The target was an MmcQ/YjbR family DNA-binding protein: MNLFEIGCFESFTLSLPGVSLVDQWGARVAKVSGKVFTLLRLVSPDLNSIVFKCPEESFVVLTGIEGVKQAPYFAKRQWVCVSKEAGLSDSELDAYLRRSYQLVAKGLTKQVRQELGIRLE

The starting binder was a nanobody (VHH), numbered here sequentially along its chain: QVQLVESGGALVQPGGSLRLSCAASGFTSRFFLLRWYRQAPGKEREWVATILDDGGFTAYEDSVKGRFTISRDDARNTVYLQMNSLKPEDTAVYYCAKLTYSRARRKAYESWGQGTQVTVSS

Modelled complex:
């Protein structure tokens, strides 16, 4: 599944419990219980790039890859912006987005996760 | 400097199982993404599976999904590839690769092992 295609991005993100989509900041933004976990850029700069959250340790390695950088306007050392040219496989990117979802969902209360059917992995 | 050693490759009949190991030694500063690749005779190296740094997230190439499982044992600094329901098409040299960050170069790079031969033959 090519997650840089907007239809694929929508299908993937909506398959996750508690997810809603909204257009904000020139991007299709996916939120779990109102909190951003990923977005697909729809305008320049960074058109067709995907932003997601990662642990700081992953941030260091990921931003060492050409085509991956700190996501602008997001918390430093916690969010990356990934272009298609970075060469992550579709399955690897799927895994990174699922991890971003889990990282953000951990910040929700147990009650909210239960109400939305969210299981932490 | 990180060194990677693959082991566990063998000759096996179709339908059989093998577990490959990728042991890392030397200084490891931290975080990394570990991939298994394979290269069949006369073909380009292809990606097989990846395990992310926290061990809870994995990715697989479509032809191995459901048959191969990547896992890690952080106490032993080892990553495994459990291969079940092996087919002749799985015959290849299997390599592990660890994506690490060089502070001196400010760049990520992959460290490679020497490979281990898997042969699936009737």
């Amino acid at each position: 599944m090519n997650l840089f295609e907007i239809g694929c991005f929508e299908s993937f993100t909506l398959s996750l419990p508690g997810v809603s989509l909204v257009d904000q900041w020139g991007a299709r933004v996916a939120k779990v219980s109102g909190k951003v976990f990923t977005l697909l850029r729809l305008v320049s700069p960074d058109l067709n790039s995907i932003v997601f959250k990662c642990p700081e340790e992953s941030f260091v390695v990921l931003t060492g890859i050409e085509g991956v950088k700190q996501a602008p306007y997001f918390a430093k050392r916690q969010w990356v912006c990934v272009s298609k040219e970075a060469g992550l496989s579709d399955s690897e990117l799927d895994a990174y987005l699922r991890r971003s979802y889990q990282l953000v969902a951990k910040g929700l209360t147990k009650q909210v996760r239960q109400e939305l059917g969210i299981r932490l992995e | 400097q990180v060194q990677l050693v693959e082991s566990g490759g063998a000759l096996v009949q179709p339908g059989g199982s093998l577990r490959l190991s990728c042991a890392a030694s030397g200084f490891t500063s931290r975080f990394f993404l570990l991939r298994w690749y394979r290269q069949a005779p006369g073909k380009e190296r292809e990606w097989v599976a990846t395990i992310l740094d926290d061990g809870g997230f994995t990715a697989y190439e479509d032809s191995v999904k459901g048959r191969f499982t990547i896992s890690r044992d952080d106490a032993r600094n080892t990553v495994y590839l459990q291969m079940n329901s092996l087919k002749p098409e799985d015959t290849a040299v299997y390599y592990c690769a660890k994506l690490t960050y060089s502070r001196a170069r400010r760049k990520a790079y992959e460290s490679w092992g020497q490979g281990t031969q898997v042969t699936v033959s009737s």

The site lay mainly on two helical stretches of the target. One offered Glu57, Ser58 and a nonpolar patch around Val60, Val61, Gly64 and the adjoining Ile65. The other set Ala95 and Tyr96 between the opposite charges of Glu92 and Arg99. All structures and outcomes described here were predicted by computer, and none was tested in the laboratory. Each mutant was built from, and compared with, the best design so far, called the incumbent.

The first mutant combined L52F in CDR2 with L99Y in CDR3. Binder Leu52 had rested against target Ala95, Tyr96 and Arg99, and binder Leu99 against target Val61 and Ile65. Swapped into the incumbent, the pair severely impaired predicted binding. No reliable complex emerged. Either ring might have crowded a space that suited leucine, but this mutant could not show which.

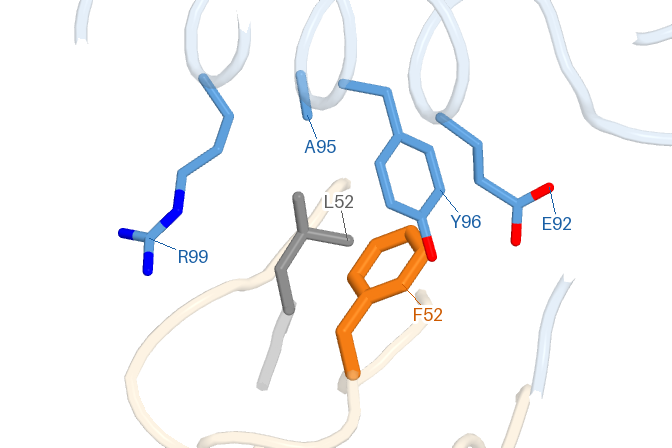
L52F beside target Ala95, Tyr96 and Arg99, with the old side chain gray, the new one orange and target residues blue. Here and below, any dashes link polar atoms that lie close in one sampled model; the discussion ignores those that don't recur across predictions.

F57Y and A59T both altered CDR2, where Phe57 had touched target Arg98, Arg99 and Gln102, and Ala59 had touched target Ser91 and Glu92. Were they adopted, the target was expected to be held more weakly. Tyr57 kept only target Arg99. Thr59 hydrogen-bonded to the backbone of target Ser91, but binder Tyr60 lost its own backbone hydrogen bond to that serine, and binder Trp47 left target Ser89. The new bond apparently did not repay those losses.

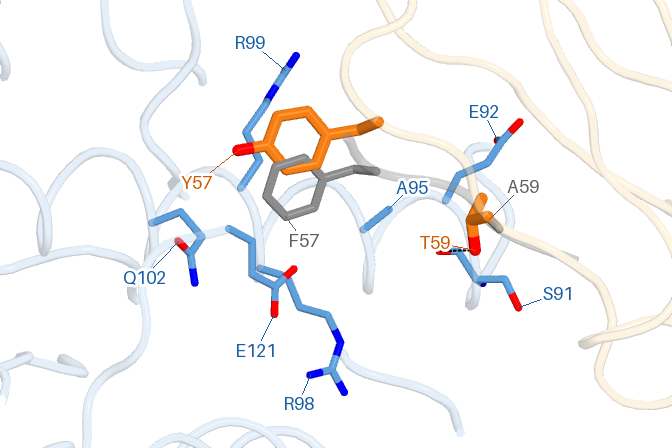
F57Y and A59T with target Ser91, Glu92, Arg98 and Arg99.

Next, F31R replaced a CDR1 ring lying against target Glu57, while F57I replaced the CDR2 ring beside target Arg98, Arg99 and Gln102. If the binder took on both, its engagement was predicted to be roughly preserved, and the incumbent stayed. Arg31 only grazed the target, forming no salt bridge with Glu57 there, and Ile57 met target Ala95 and Arg99. Binder Leu33 and Leu52 lost some packing. Neither ring seemed essential.

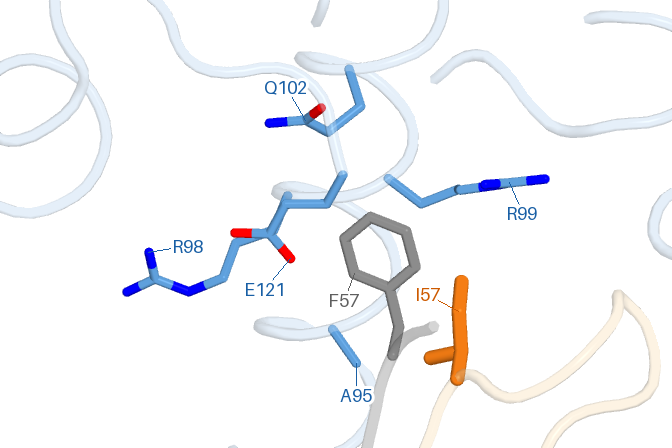
F57I near target Ala95, Arg98, Arg99 and Gln102.

In CDR1, Arg35 formed a salt bridge with target Glu92, whereas Gly56 in CDR2 had no lasting contact. R35G and G56R were tried together, and modelled binding dropped sharply. The nanobody could not be placed with confidence. Losing the positive partner of target Glu92 was a plausible cause, although a bulky arginine in place of a flexible glycine could also have hurt.

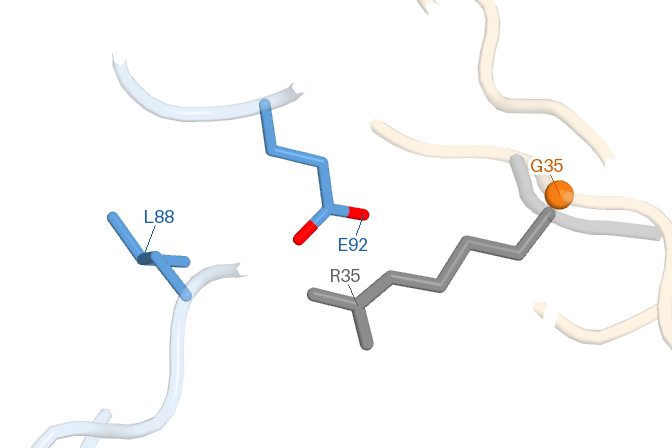
R35G overlaid on the incumbent's pose, near target Leu88 and Glu92.

F32T changed a CDR1 residue that merely brushed target Val61. Alongside it, D53N neutralized a CDR2 aspartate that hydrogen-bonded to target Ser58 and paired with target Arg99. Introduced into the incumbent, these mutations weakened predicted binding, and the binding geometry became uncertain. Asparagine cannot form a salt bridge, so target Arg99 may have been left without an acidic partner, though F32T could have contributed.

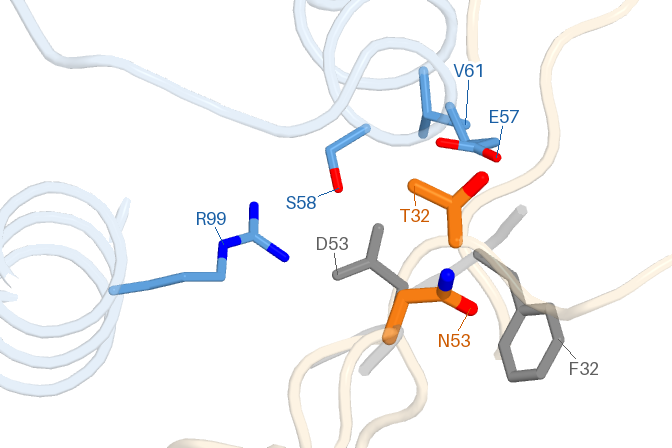
D53N and F32T overlaid on the incumbent's pose, with target Ser58, Val61 and Arg99.

F31I came paired with R103P. Binder Phe31 had leaned on target Glu57, while Arg103 in CDR3 had no consistent partner. With both adopted, the computed hold on the target was far weaker. No dependable structure was available to explain this. Proline restricts the backbone and might have distorted CDR3, even from a position outside the interface.

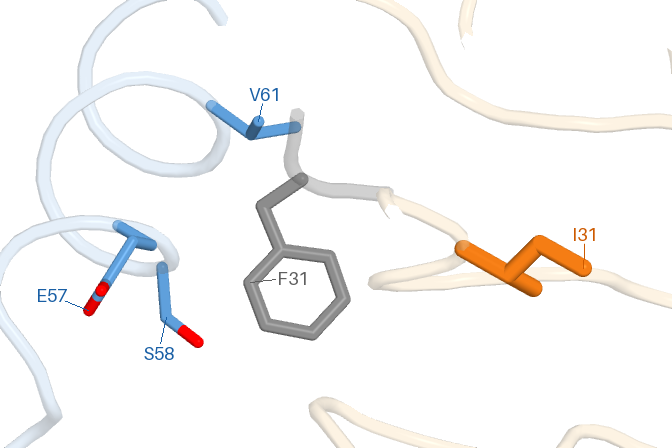
F31I overlaid on the incumbent's pose, beside target Glu57, Ser58 and Val61.

L52E, made alone, put a negative charge where the CDR2 leucine had contacted target Ala95, Tyr96 and Arg99. When the binder took it on, predicted engagement was enhanced, and this mutant became the incumbent. Glu52 formed a salt bridge with target Arg99 and hydrogen bonds to target Ser58 and Tyr96. The nanobody also shifted, bringing its Phe57 onto target Ala95 and Tyr96, while its Asp53 gave up the bond to target Ser58 and its Leu33 and Thr50 lost some packing. Two hydroxyls and a positive charge make good surroundings for a carboxylate, so glutamate probably satisfied polar groups that leucine could only cover.

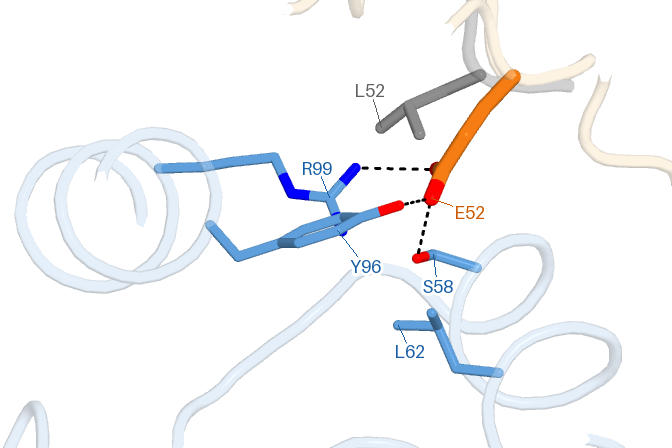
L52E with target Ser58, Tyr96 and Arg99, the Leu52 binder overlaid on the mutant's pose.

R35T removed the binder's salt bridge to target Glu92, and L99F enlarged the CDR3 leucine lying on target Val61 and Ile65. When they were tried on the Glu52 incumbent, binding fell steeply in the model, leaving no trustworthy arrangement. As with R35G, the missing positive charge was a likely culprit, but the phenylalanine's share could not be separated.

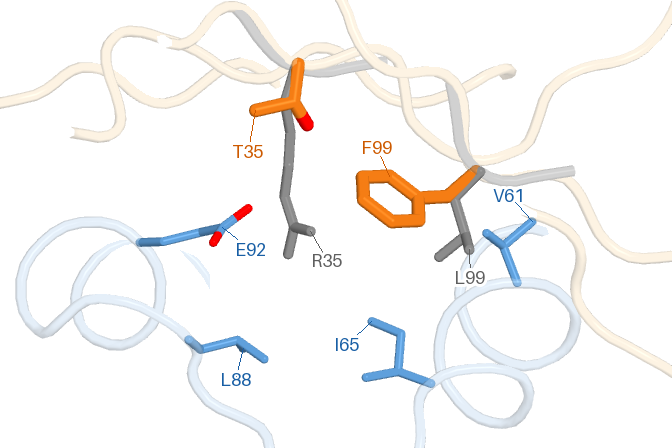
L99F and R35T overlaid on the incumbent's pose, with target Val61, Ile65 and Glu92.

R35H and E52F replaced the binder residues that paired with target Glu92 and Arg99, respectively. Swapped into the incumbent, they greatly impaired computed binding. The prediction settled on no clear complex. Histidine is shorter than arginine and mostly neutral, and phenylalanine is uncharged, so both salt bridges were presumably lost.

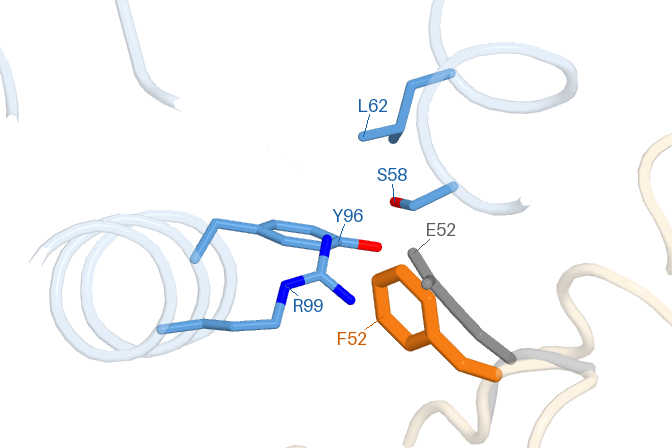
E52F overlaid on the incumbent's pose, among target Ser58, Leu62, Tyr96 and Arg99.

E52Y changed only the glutamate bonded to target Ser58, Tyr96 and Arg99. Were it adopted, the target was predicted to be held much more weakly. New contacts could not be reliably assigned. Tyrosine can form hydrogen bonds, but its hydroxyl sits on a large, rigid, neutral ring, probably a poor substitute for a carboxylate here.

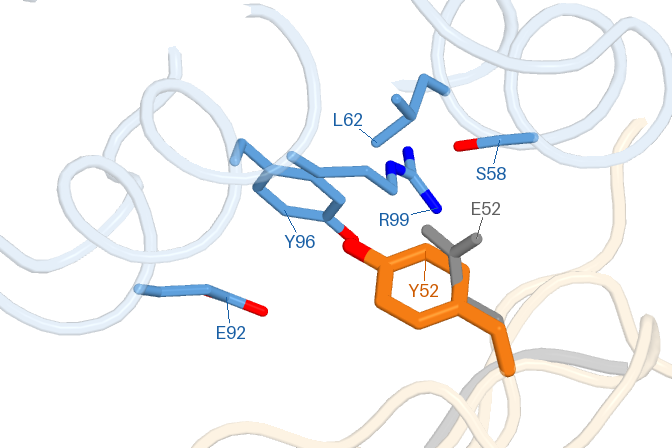
E52Y overlaid on the incumbent's pose, facing target Ser58, Tyr96 and Arg99.

F32H and L33F altered neighbors in CDR1. Phe32 had lightly touched target Val61, and Leu33 had skimmed target Val61, Leu62 and Tyr96. If the binder took on both, its engagement was expected to suffer badly. Phe33 settled against target Val61, but His32 found no stable contact. Binder Thr50 lost its hydrogen bond to target Glu92, and binder Glu52 its packing against target Ser58, suggesting that the changes had disturbed the polar contacts of CDR2.

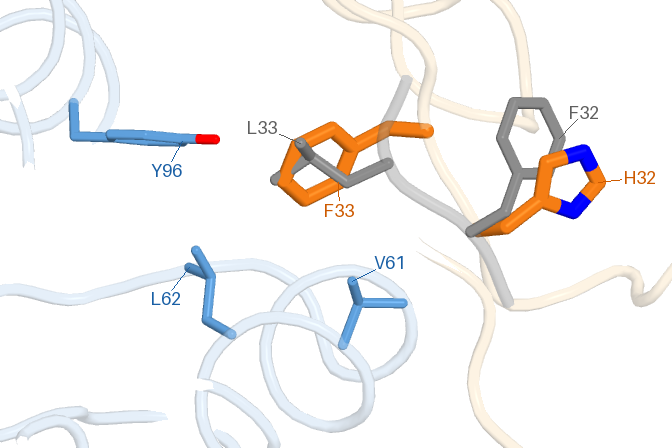
L33F and F32H near target Val61, Leu62 and Tyr96.

E52F was then tried alone, removing the binder's carboxylate from among target Ser58, Tyr96 and Arg99. Modelled binding dropped heavily, with no well-defined complex. This isolated a mutation previously seen only with R35H: phenylalanine at position 52 sufficed for the predicted loss, probably because it added bulk while offering neither charge nor hydrogen bonds.

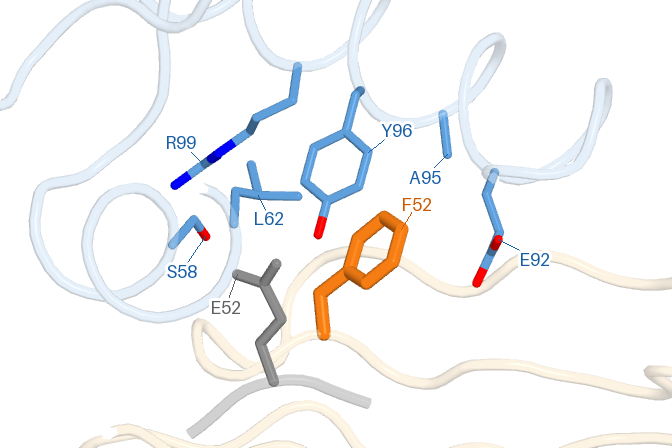
E52F beside target Ser58, Ala95, Tyr96 and Arg99.

F57Y added a hydroxyl to the CDR2 ring that now lay on target Ala95, Tyr96 and Arg99, and L99V shortened the CDR3 side chain touching target Val61 and Ile65. Placed in the incumbent, they strongly impaired predicted binding, and the nanobody's position was unresolved. Valine may have been too short to cover the nonpolar patch. Tyr57 had also appeared in an earlier weakened mutant, though never by itself.

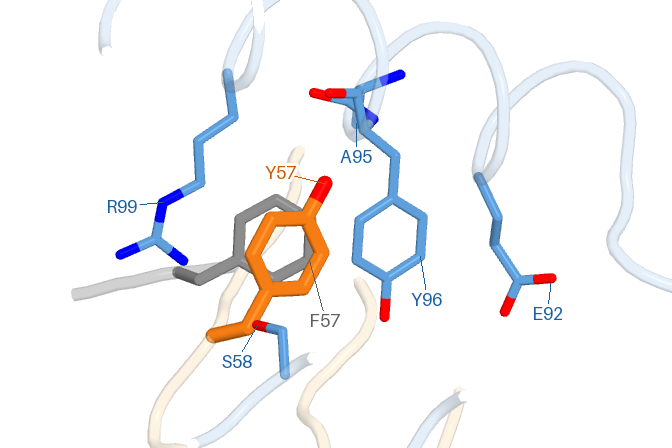
F57Y with target Ala95, Tyr96 and Arg99.

F31I and L99Y were combined next. Binder Phe31 had been resting on target Glu57 and Val60, and binder Leu99 on target Val61 and Ile65. Were both adopted, the target was expected to be held more tightly, so they joined Glu52 in the incumbent. Ile31 kept the same partners, Tyr99 lay against target Ile65, and binder Leu33 gained contact with target Leu62. A closer nonpolar fit was possible, but the contacts did not clearly explain the gain or credit either mutation. Both had earlier appeared in much poorer mutants, where their companions, R103P and L52F, or the absence of Glu52 may have masked their value.

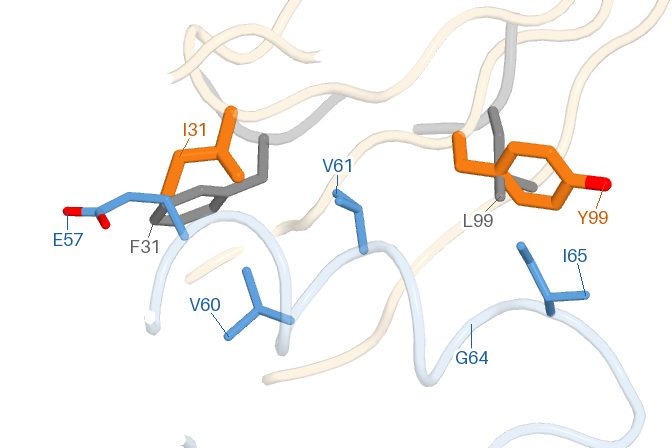
F31I and L99Y along target Glu57, Val60, Val61 and Ile65.

E52F was repeated in this new background, where the glutamate still bonded to target Ser58, Tyr96 and Arg99. If the binder took it on, predicted engagement was greatly impaired. No credible placement was found, suggesting that Ile31 and Tyr99 could not compensate for the loss of that polar network.

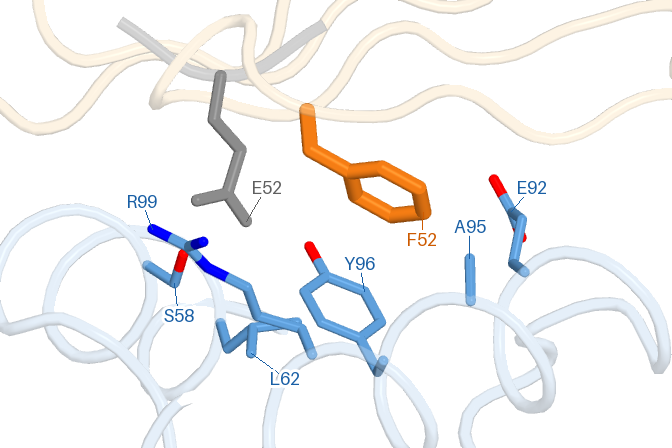
E52F surrounded by target Ser58, Leu62, Tyr96 and Arg99.

E52L exchanged the same glutamate for the original leucine, while T100S trimmed a CDR3 residue in faint contact with target Val61. With the pair tried, computed binding fell a long way, and the interface could not be defined. Leucine had been workable in the starting design but could supply none of glutamate's polar bonds. That was the likelier cause, although T100S was never tested separately.

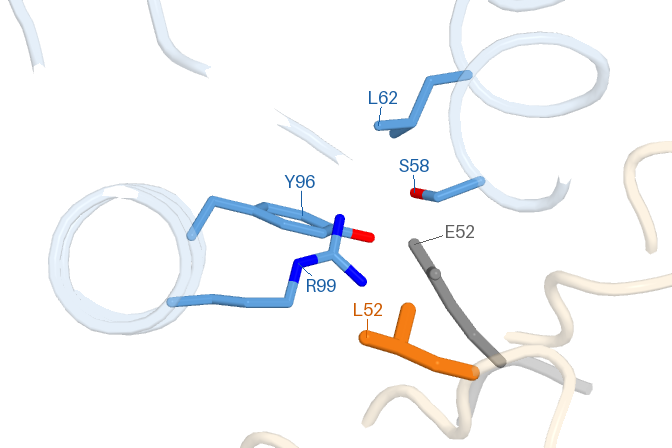
E52L overlaid on the incumbent's pose, near target Ser58, Tyr96 and Arg99.

D53H replaced the CDR2 aspartate, which by now had no persistent contact, and A108V enlarged a CDR3 alanine that just reached target Val60 and Gly64. Swapped into the incumbent, they boosted predicted binding and were kept. His53 lay against target Glu57 and hydrogen-bonded to it, Val108 covered target Val61 and Gly64, and binder Arg30 gained a salt bridge to target Glu57. Binder Leu33 and Glu52 lost some packing. With Glu52 serving target Arg99, the aspartate had probably become dispensable, and removing its charge may have eased the approach to target Glu57. Valine added nonpolar surface, so either mutation, or both, could have helped.

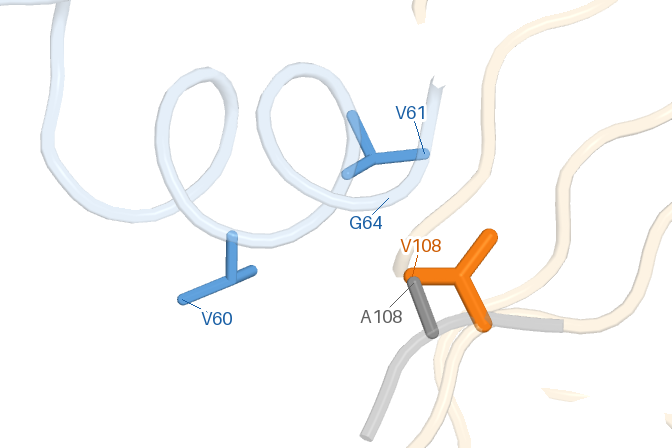
A108V beside target Val60, Val61 and Gly64.

The best design overall carried F31I, L52E, D53H, L99Y and A108V. It was predicted to bind far better than the starting nanobody, through a confidently modelled interface. Its sequence was: QVQLVESGGALVQPGGSLRLSCAASGFTSRIFLLRWYRQAPGKEREWVATIEHDGGFTAYEDSVKGRFTISRDDARNTVYLQMNSLKPEDTAVYYCAKYTYSRARRKVYESWGQGTQVTVSS

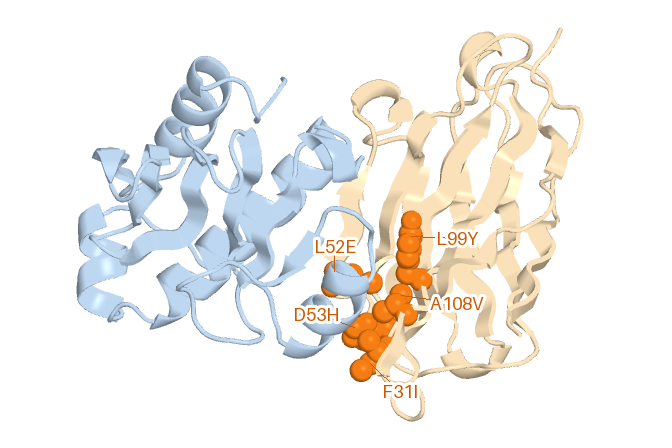
The whole final complex, with the target pale blue, the binder pale orange and side chains that differ from the start as orange spheres.

The predictions favored a binder that answered the target's charges with well-placed partners. The clearest preference was for glutamate at binder position 52, bonding to target Ser58, Tyr96 and Arg99. Binder Arg35 and Thr50 met target Glu92, while Arg30 and His53 met target Glu57. The framework contributed too, with Trp47 lying across target Ser89, Ser91 and Glu92, and Asp62 hydrogen-bonding to target Ser91.

Around these polar contacts, the favored design covered target Val60, Val61, Gly64 and Ile65 with branched aliphatic side chains at binder positions 31, 33 and 108 and tyrosines at 99 and 101. It kept Phe57 against target Ala95, Tyr96 and Arg99. The predictions argued most firmly against an aromatic ring at binder position 52. With less certainty, because these mutations came only in pairs, they also discouraged replacing Arg35 or Phe32, enlarging Leu33, or introducing tyrosine at 57, valine at 99 or proline at 103.